Designing a nanobody against HypA

The target is hydrogenase maturation factor HypA from unclassified Bacteroidota.

Target sequence: MHELSIVTNILDTIEENAISHNATIVHEIELEVGELAGVEFDALEFAMEHAPKSELLKNVKFNILKVKPIAKCQICQFEFETSEYASDCPKCKSFKTEIIKGNELKIKSFKMD

Starting nanobody, numbered sequentially along the chain: QVQLQESGGGLVQAGDSLRLSCTTSGSISSFYVMGWFRQAPGEEREFGASINRGGSTLYADSVKGRFTISRDNAKNTVYLQMNSLKAEDTAVYYCAADDDPFLLIGRDFDYWGQGTQVTVSS

Modelled complex:
């Protein structure tokens, strides 16, 4: 599924970095997952648990930090929390708004030896 | 200065295949991720597909199973093979690249090509 592909990308990223630092094990991966990233959290957790893992990552623990979406009005520059991609500015009522936070998925940190 | 150059766009009929190419002016390996975005008339630019330096790919649901992204490091080129094209695939297709390994979704890529038009007639 889509979430399994995401987890595979995360594991590849971490493994490349860990190998370049001569790590022998990765203990933890911390993810920031925006609520508007288009990711089902339960499916993501399932994929993290069941994705194939190398010896380096065999016992890794994932921590997910959920990130609330923030939009910015392109007319008056007001920033506001939103639950959707298409939301009008609450200050000036313009429909010209863009999501500036909470639509991303990123690796926040990881711990290795 | 890094430059990305798309090619392979054109006019095709629904059901046809088309392959887009994106060639970089420098080594493709200097980028962690490369991808393709598209923008239909009157729409926002949307993610299509990406491939990272390790070869892992990610696809938007609208193109999954029909489009395949691939790379040729020796030619500094990323390809988008587009099969079973539909009228709704009509858009300007942009190649993009970035060197941030830790942002996977919602990425605002640092490097963009000029775009190539793909038009699918029904």
């Amino acid at each position: 599924m889509h979430e399994l592909s995401i987890v595979t990308n995360i594991l590849d990223t971490i493994e490349e970095n860990a190998i370049s630092h001569n790590a022998t094990i990765v203990h933890e991966i911390e993810l920031e997952v925006g609520e508007l990233a288009g990711v089902e959290f339960d499916a993501l957790e399932f994929a993290m648990e069941h994705a194939p893992k190398s010896e380096l990552l065999k016992n890794v623990k994932f921590n997910i930090l959920k990130v609330k979406p923030i939009a910015k009005c392109q007319i008056c520059q007001f920033e506001f929390e939103t639950s959707e991609y298409a939301s009008d500015c609450p200050k000036c009522k313009s429909f010209k708004t863009e999501i500036i936070k909470g639509n991303e998925l990123k690796i926040k940190s990881f711990k290795m030896d | 200065q890094v430059q990305l150059q798309e090619s392979g766009g054109g006019l095709v009929q629904a059901g046809d295949s088309l392959r887009l190419s994106c060639t970089t002016s420098g080594s493709i390996s200097s980028f962690y991720v490369m991808g393709w975005f598209r923008q239909a008339p009157g729409e926002e630019r949307e993610f299509g597909a990406s491939i990272n330096r390790g070869g892992s790919t990610l696809y938007a649901d609208s193109v999954k199973g029909r489009f395949t992204i691939s790379r040729d490091n020796a030619k500094n080129t990323v390809y988008l093979q587009m099969n079973s094209l539909k009228a709704e695939d009509t858009a300007v297709y942009y190649c993009a690249a970035d060197d941030d390994p830790f942002l996977l979704i919602g990425r605002d890529f640092d490097y963009w090509g000029q775009g190539t038009q793909v038009t699918v007639s029904s």

All structures and binding outcomes here are computed predictions, and none has been measured.

1. Problem: The starting design is the first reference. In the binder's CDR3, F102 packs against target T13, I107 and F110, and I105 against target I6 and L105. Both also form backbone hydrogen bonds with a target strand. What do F102→Y and I105→V do together? Solution: Predicted binding is about the same, so the reference stays. Y102 adds a hydrogen bond to target N17, V105 trades target I6 for M1, and the backbone bonds survive. Both mutations seem tolerated, though opposing effects could cancel.

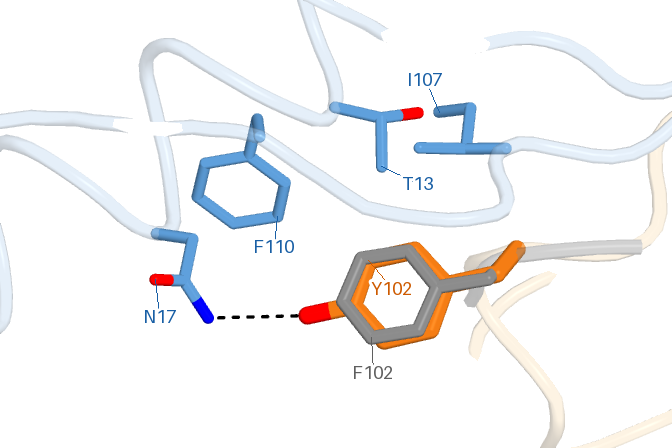
F102→Y beside target T13, N17, I107 and F110, with the old side chain gray, the new one orange and target residues blue. These views use one predicted model apiece and draw its polar contacts as dashes; the text follows the consensus of the predictions, so the two can differ.

2. Problem: Binder L58, in CDR2, rests against S5 on a target helix. How does L58→F fare? Solution: The mutant is predicted to bind worse and is set aside. The model cannot place it reliably, so its contacts are unknown. A rigid aromatic ring may fit less easily beside the helix than leucine does.

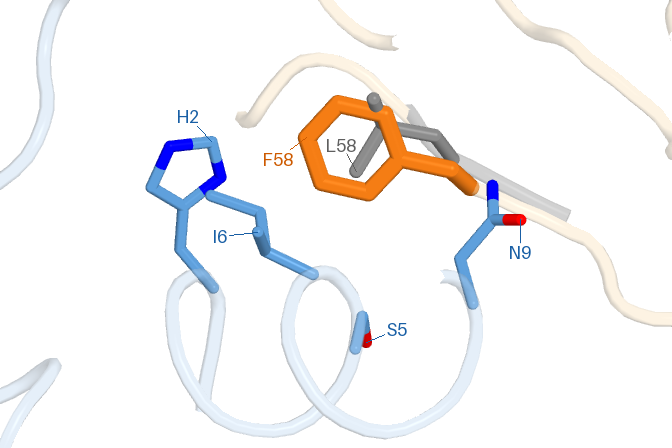
L58→F with target H2, S5, I6 and N9.

3. Problem: Binder R53, in CDR2, forms a salt bridge with target E16, while P101, in CDR3, only grazes target T13. What follows from R53→K with P101→L? Solution: The modelled interface deteriorates, and the reference is kept. No dependable pose emerges. Lysine keeps the charge but offers fewer hydrogen-bonding options, and removing proline may loosen the loop. Either mutation could be responsible.

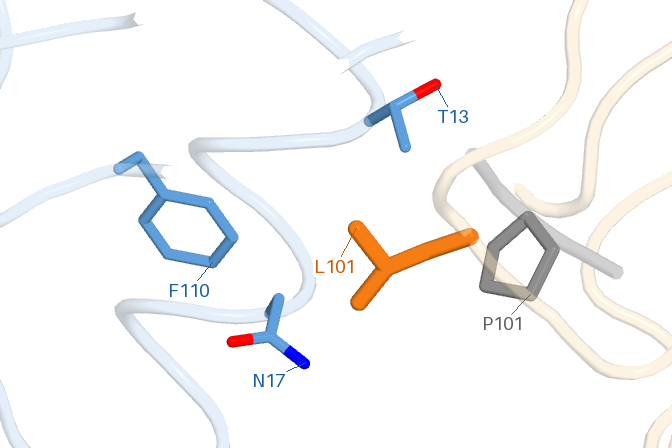
P101→L with target T13, N17 and F110.

4. Problem: Binder P101 lies lightly against target T13, and binder I105 packs on target I6 and L105. What is the effect of P101→S plus I105→A? Solution: By the model, this mutant is less likely to bind, so it is dropped. Its position on the target is uncertain. Alanine offers little hydrophobic surface and serine makes the loop more flexible, but the two effects cannot be separated.

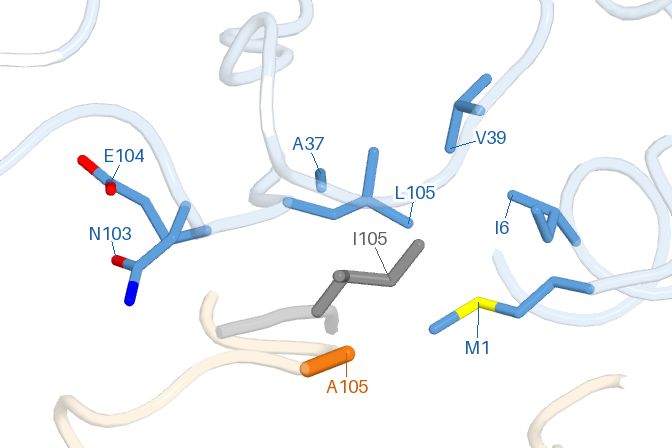
I105→A with target M1, I6, A37, V39 and L105.

5. Problem: Besides its side-chain packing, binder I105 hydrogen-bonds through its backbone to target L105. What happens with I105→P alone? Solution: This mutation is predicted to destabilize the complex severely and is discarded. No reliable pose is found. Proline lacks an amide hydrogen and restricts the backbone, so it probably disrupts pairing with the target strand.

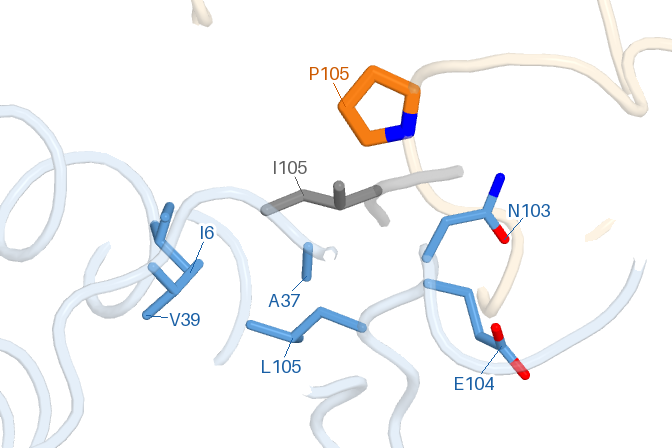
I105→P laid onto the reference pose, with target I6, A37, V39 and L105.

6. Problem: Binder S56, in CDR2, packs on target N9 and hydrogen-bonds to target D12. What does S56→G do? Solution: Predicted binding hardly changes, and the reference stands. G56 loses the hydrogen bond and only brushes N9, which suggests that the serine side chain contributes little in this design.

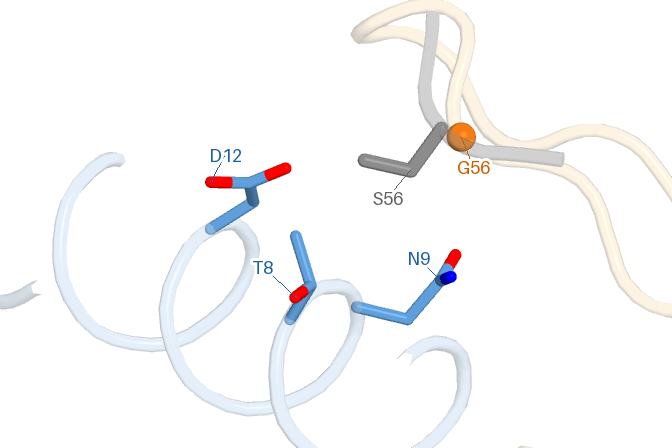
S56→G with target T8, N9 and D12.

7. Problem: Binder I105 contacts both target I6 in the helix and target L105 in the strand. How does its isomer perform in I105→L? Solution: The mutation is predicted to diminish binding and is not kept. The mutant's placement is unresolved, but shape seems to matter as well as hydrophobicity. Isoleucine and the tolerated valine both branch at the β-carbon, which favors an extended backbone. Leucine, alanine and proline lack that branch.

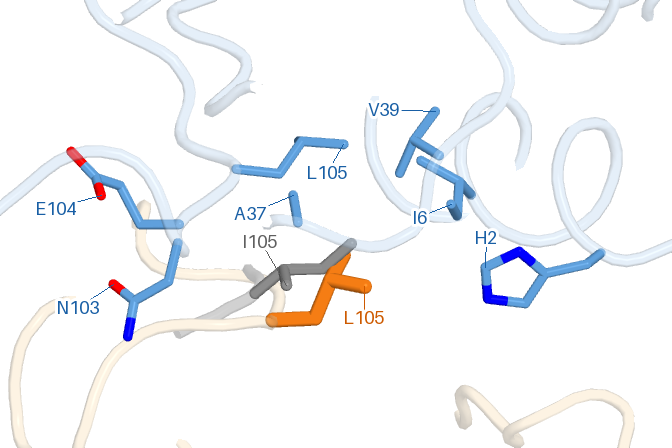
I105→L with target I6, A37, V39 and L105.

8. Problem: Binder N52, in CDR2, hydrogen-bonds to N9 on the target helix. What comes of N52→Y? Solution: The mutant is predicted to bind worse, leaving the reference in place. There is no trustworthy pose to inspect. The stiff ring may be unable to position its hydroxyl where asparagine makes its bond.

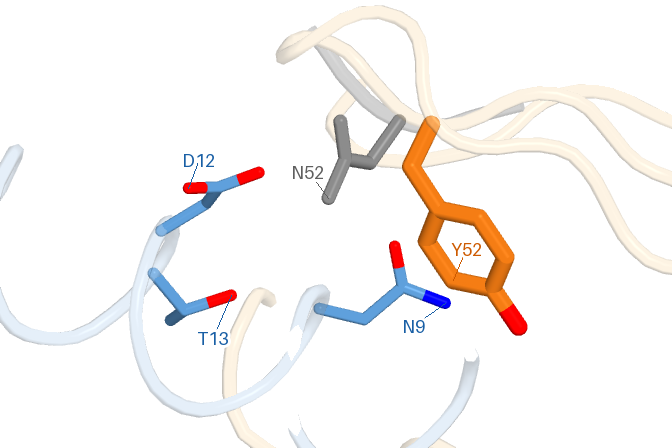
N52→Y with target N9, D12 and T13.

9. Problem: In CDR3, binder L103 packs on target K106. Binder L104 packs on target N9, I10 and I107, and bonds to the backbone of target L105. How do L103→I and L104→K fare together? Solution: The modelled interface deteriorates sharply, and neither mutation is kept. The model settles on no convincing pose. Placing a charge against two target isoleucines is a plausible cause, although L103→I may also contribute.

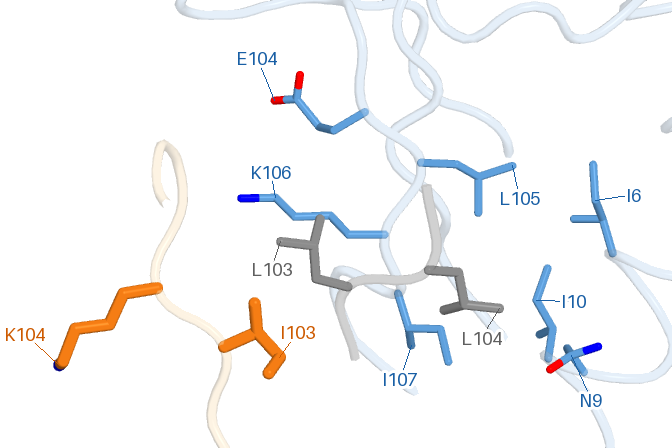
L103→I and L104→K laid onto the reference pose, with target N9, I10, K106 and I107.

10. Problem: Binder N52 hydrogen-bonds to target N9, and binder P101 makes glancing contact with target T13. What results from N52→S with P101→K? Solution: The mutant is far less likely to bind, by the model, and is abandoned. Its contacts cannot be established. Serine may be too short to reach the helix. All three mutants lacking P101 have also lost ground, though each carries a second mutation.

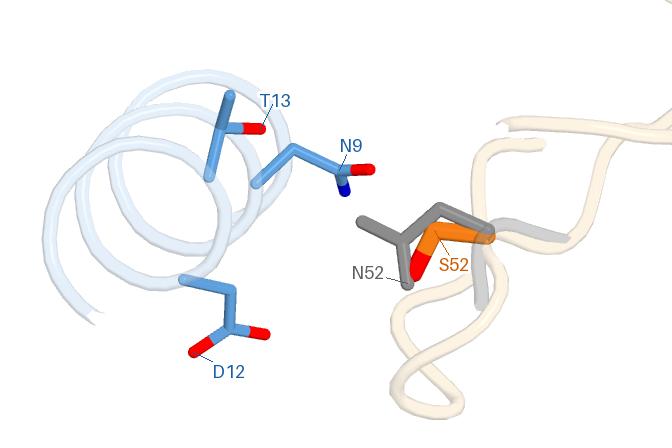
N52→S laid onto the reference pose, with target N9, D12 and T13.

11. Problem: Binder N52 still has its hydrogen bond to target N9. What does N52→R do? Solution: It is predicted to boost binding, and this mutant becomes the reference. R52 packs along N9 and hydrogen-bonds to target T13, one helical turn away. Arginine probably combines reach that serine lacks with flexibility that tyrosine lacks. The gain comes even though binder D108 now lies near the like-charged target E104.

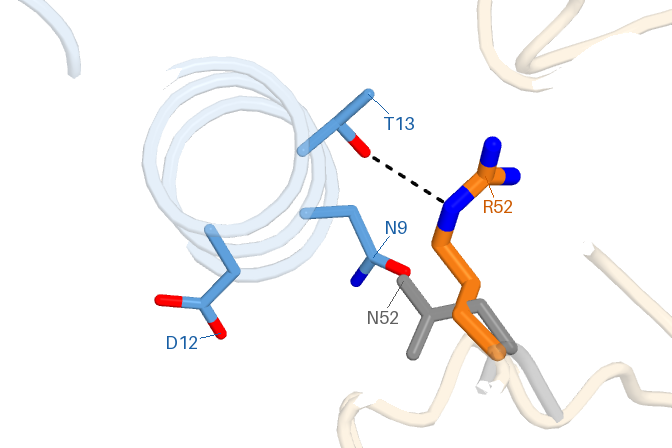
N52→R with target N9, D12 and T13.

12. Problem: Binder G54, in CDR2, has no consistent target contact. Binder L104 now packs on target N9, I10, L105 and I107. What is the effect of G54→R with L104→I? Solution: The modelled interface improves greatly, and both mutations enter the reference. R54 packs on target E16, while I104 retains leucine's partners and backbone bond. Elsewhere, binder R107 gains packing on target N103 and a backbone hydrogen bond with target E104, and the close approach of binder D108 to E104 disappears. Arginine plausibly suits the acidic helix and isoleucine the strand pairing, but neither can be credited alone.

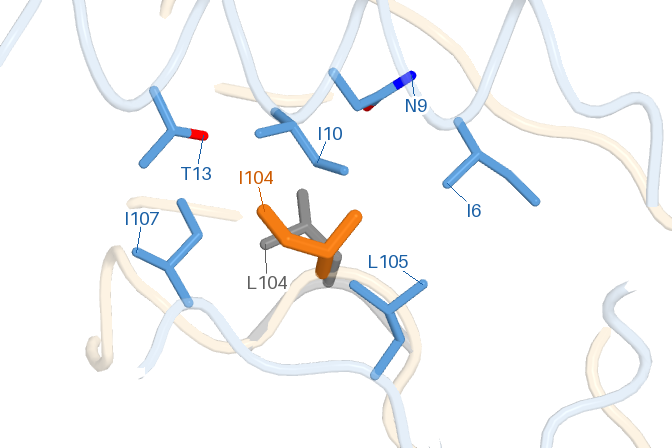
L104→I with target N9, I10, L105 and I107.

13. Problem: Binder L103 now packs on target E104 and K106, while D108, also in CDR3, just skims E104. How do L103→P and D108→S fare? Solution: Together they are predicted to destabilize the complex greatly, so the reference is unchanged. No credible pose remains. Proline could distort the backbone between binder residues 102 and 104, both of which pair with the target strand, but this mutant does not isolate it.

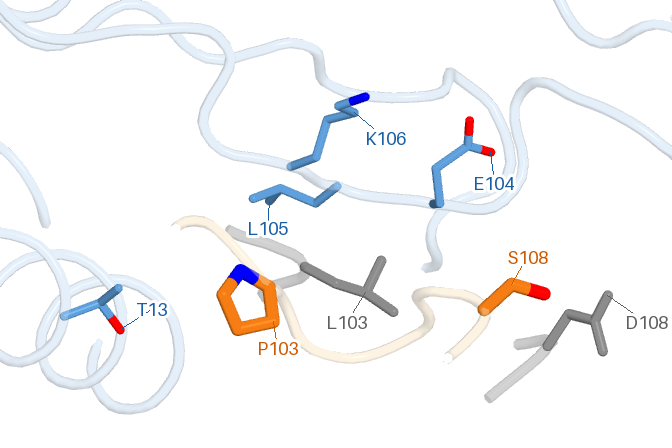
L103→P and D108→S laid onto the reference pose, with target E104, L105 and K106.

14. Problem: Binder D108 has only marginal contact with target E104. What happens with D108→V alone? Solution: Predicted binding is essentially unchanged, and D108 is retained. Valine touches E104 just as lightly. The negative charge seems to matter little, which points toward L103→P as the problem in the previous mutant, though serine itself is untested alone.

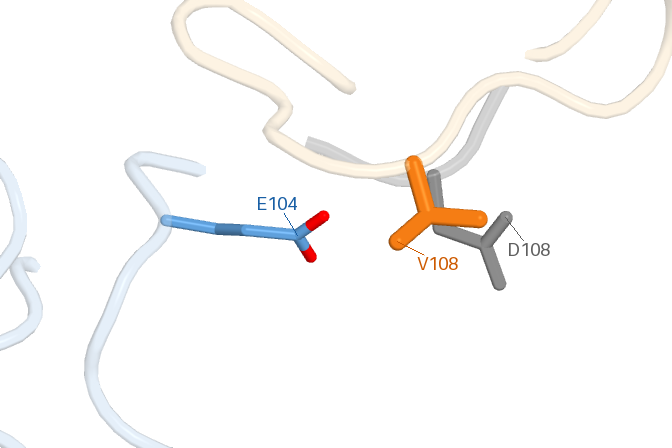
D108→V with target E104.

15. Problem: Binder Y32, in CDR1, originally packed on and hydrogen-bonded to target T13, but now only brushes target E16. What does Y32→P do? Solution: The mutant is predicted to bind better and takes over as the reference. P32 makes no lasting contact with the target, so the contacts do not explain the gain. An effect on loop shape is possible.

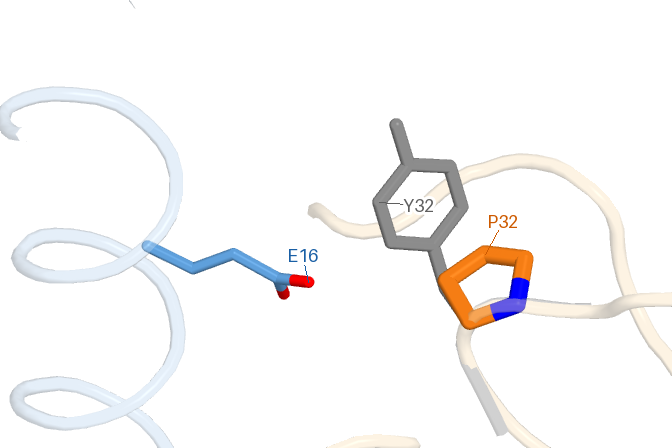
Y32→P with target E16.

16. Problem: In CDR3, binder D99 has no persistent target contact, while binder R107 packs on target N103 and makes a backbone hydrogen bond with target E104. What follows from D99→R with R107→L? Solution: The pair is predicted to stabilize the complex, and both mutations are kept. R99 makes no regular target contact either, and L107 merely grazes E104. The contacts offer no explanation, and the contribution of each mutation is unknown.

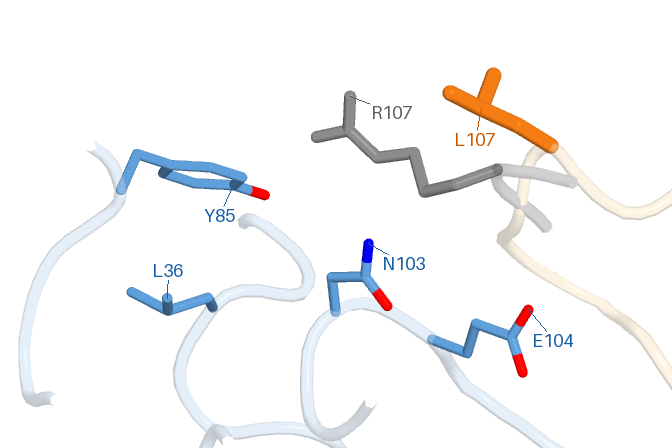
R107→L with target L36, Y85, N103 and E104.

The best design carries Y32→P, N52→R, G54→R, D99→R, L104→I and R107→L. It is predicted to bind far better than the starting nanobody, and the model is confident in its interface.

Final sequence: QVQLQESGGGLVQAGDSLRLSCTTSGSISSFPVMGWFRQAPGEEREFGASIRRRGSTLYADSVKGRFTISRDNAKNTVYLQMNSLKAEDTAVYYCAADRDPFLIIGLDFDYWGQGTQVTVSS

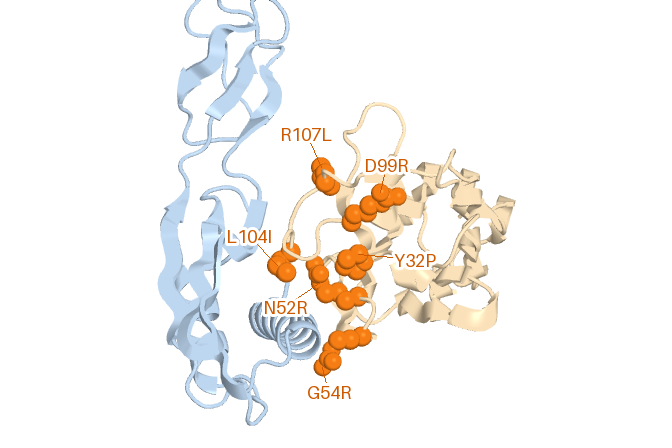
The final complex, with the target pale blue, the binder pale orange and side chains that differ from the start as orange spheres.

The predictions favor a binder whose CDR3 pairs with the target strand at L105 and I107 while packing hydrophobic side chains against the strand and neighboring helix. The favored binder residues are an aromatic at 102, leucine at 103, an aliphatic at 104 (isoleucine in the best design) and a β-branched residue at 105. Keeping P101 looks prudent, although it is never replaced alone.

Along the helix's polar, acidic face, the predictions favor long, positively charged side chains in CDR2. In the final model, binder R52 hydrogen-bonds to target N9 and T13, R53 forms a salt bridge with target E16, and R54 forms salt bridges with target D12 and E15. Binder L58 packs on target M1, S5 and I6, with framework residues F47, D61 and K64 adding contacts at target M1 and H2. Binder positions 56 and 108 appear more forgiving.

The modelled results argue against proline or leucine at binder position 105, tyrosine at 52 and phenylalanine at 58. On the weaker evidence of paired mutations, they also discourage proline at 103, lysine at 104, alanine at 105 and serine at 52.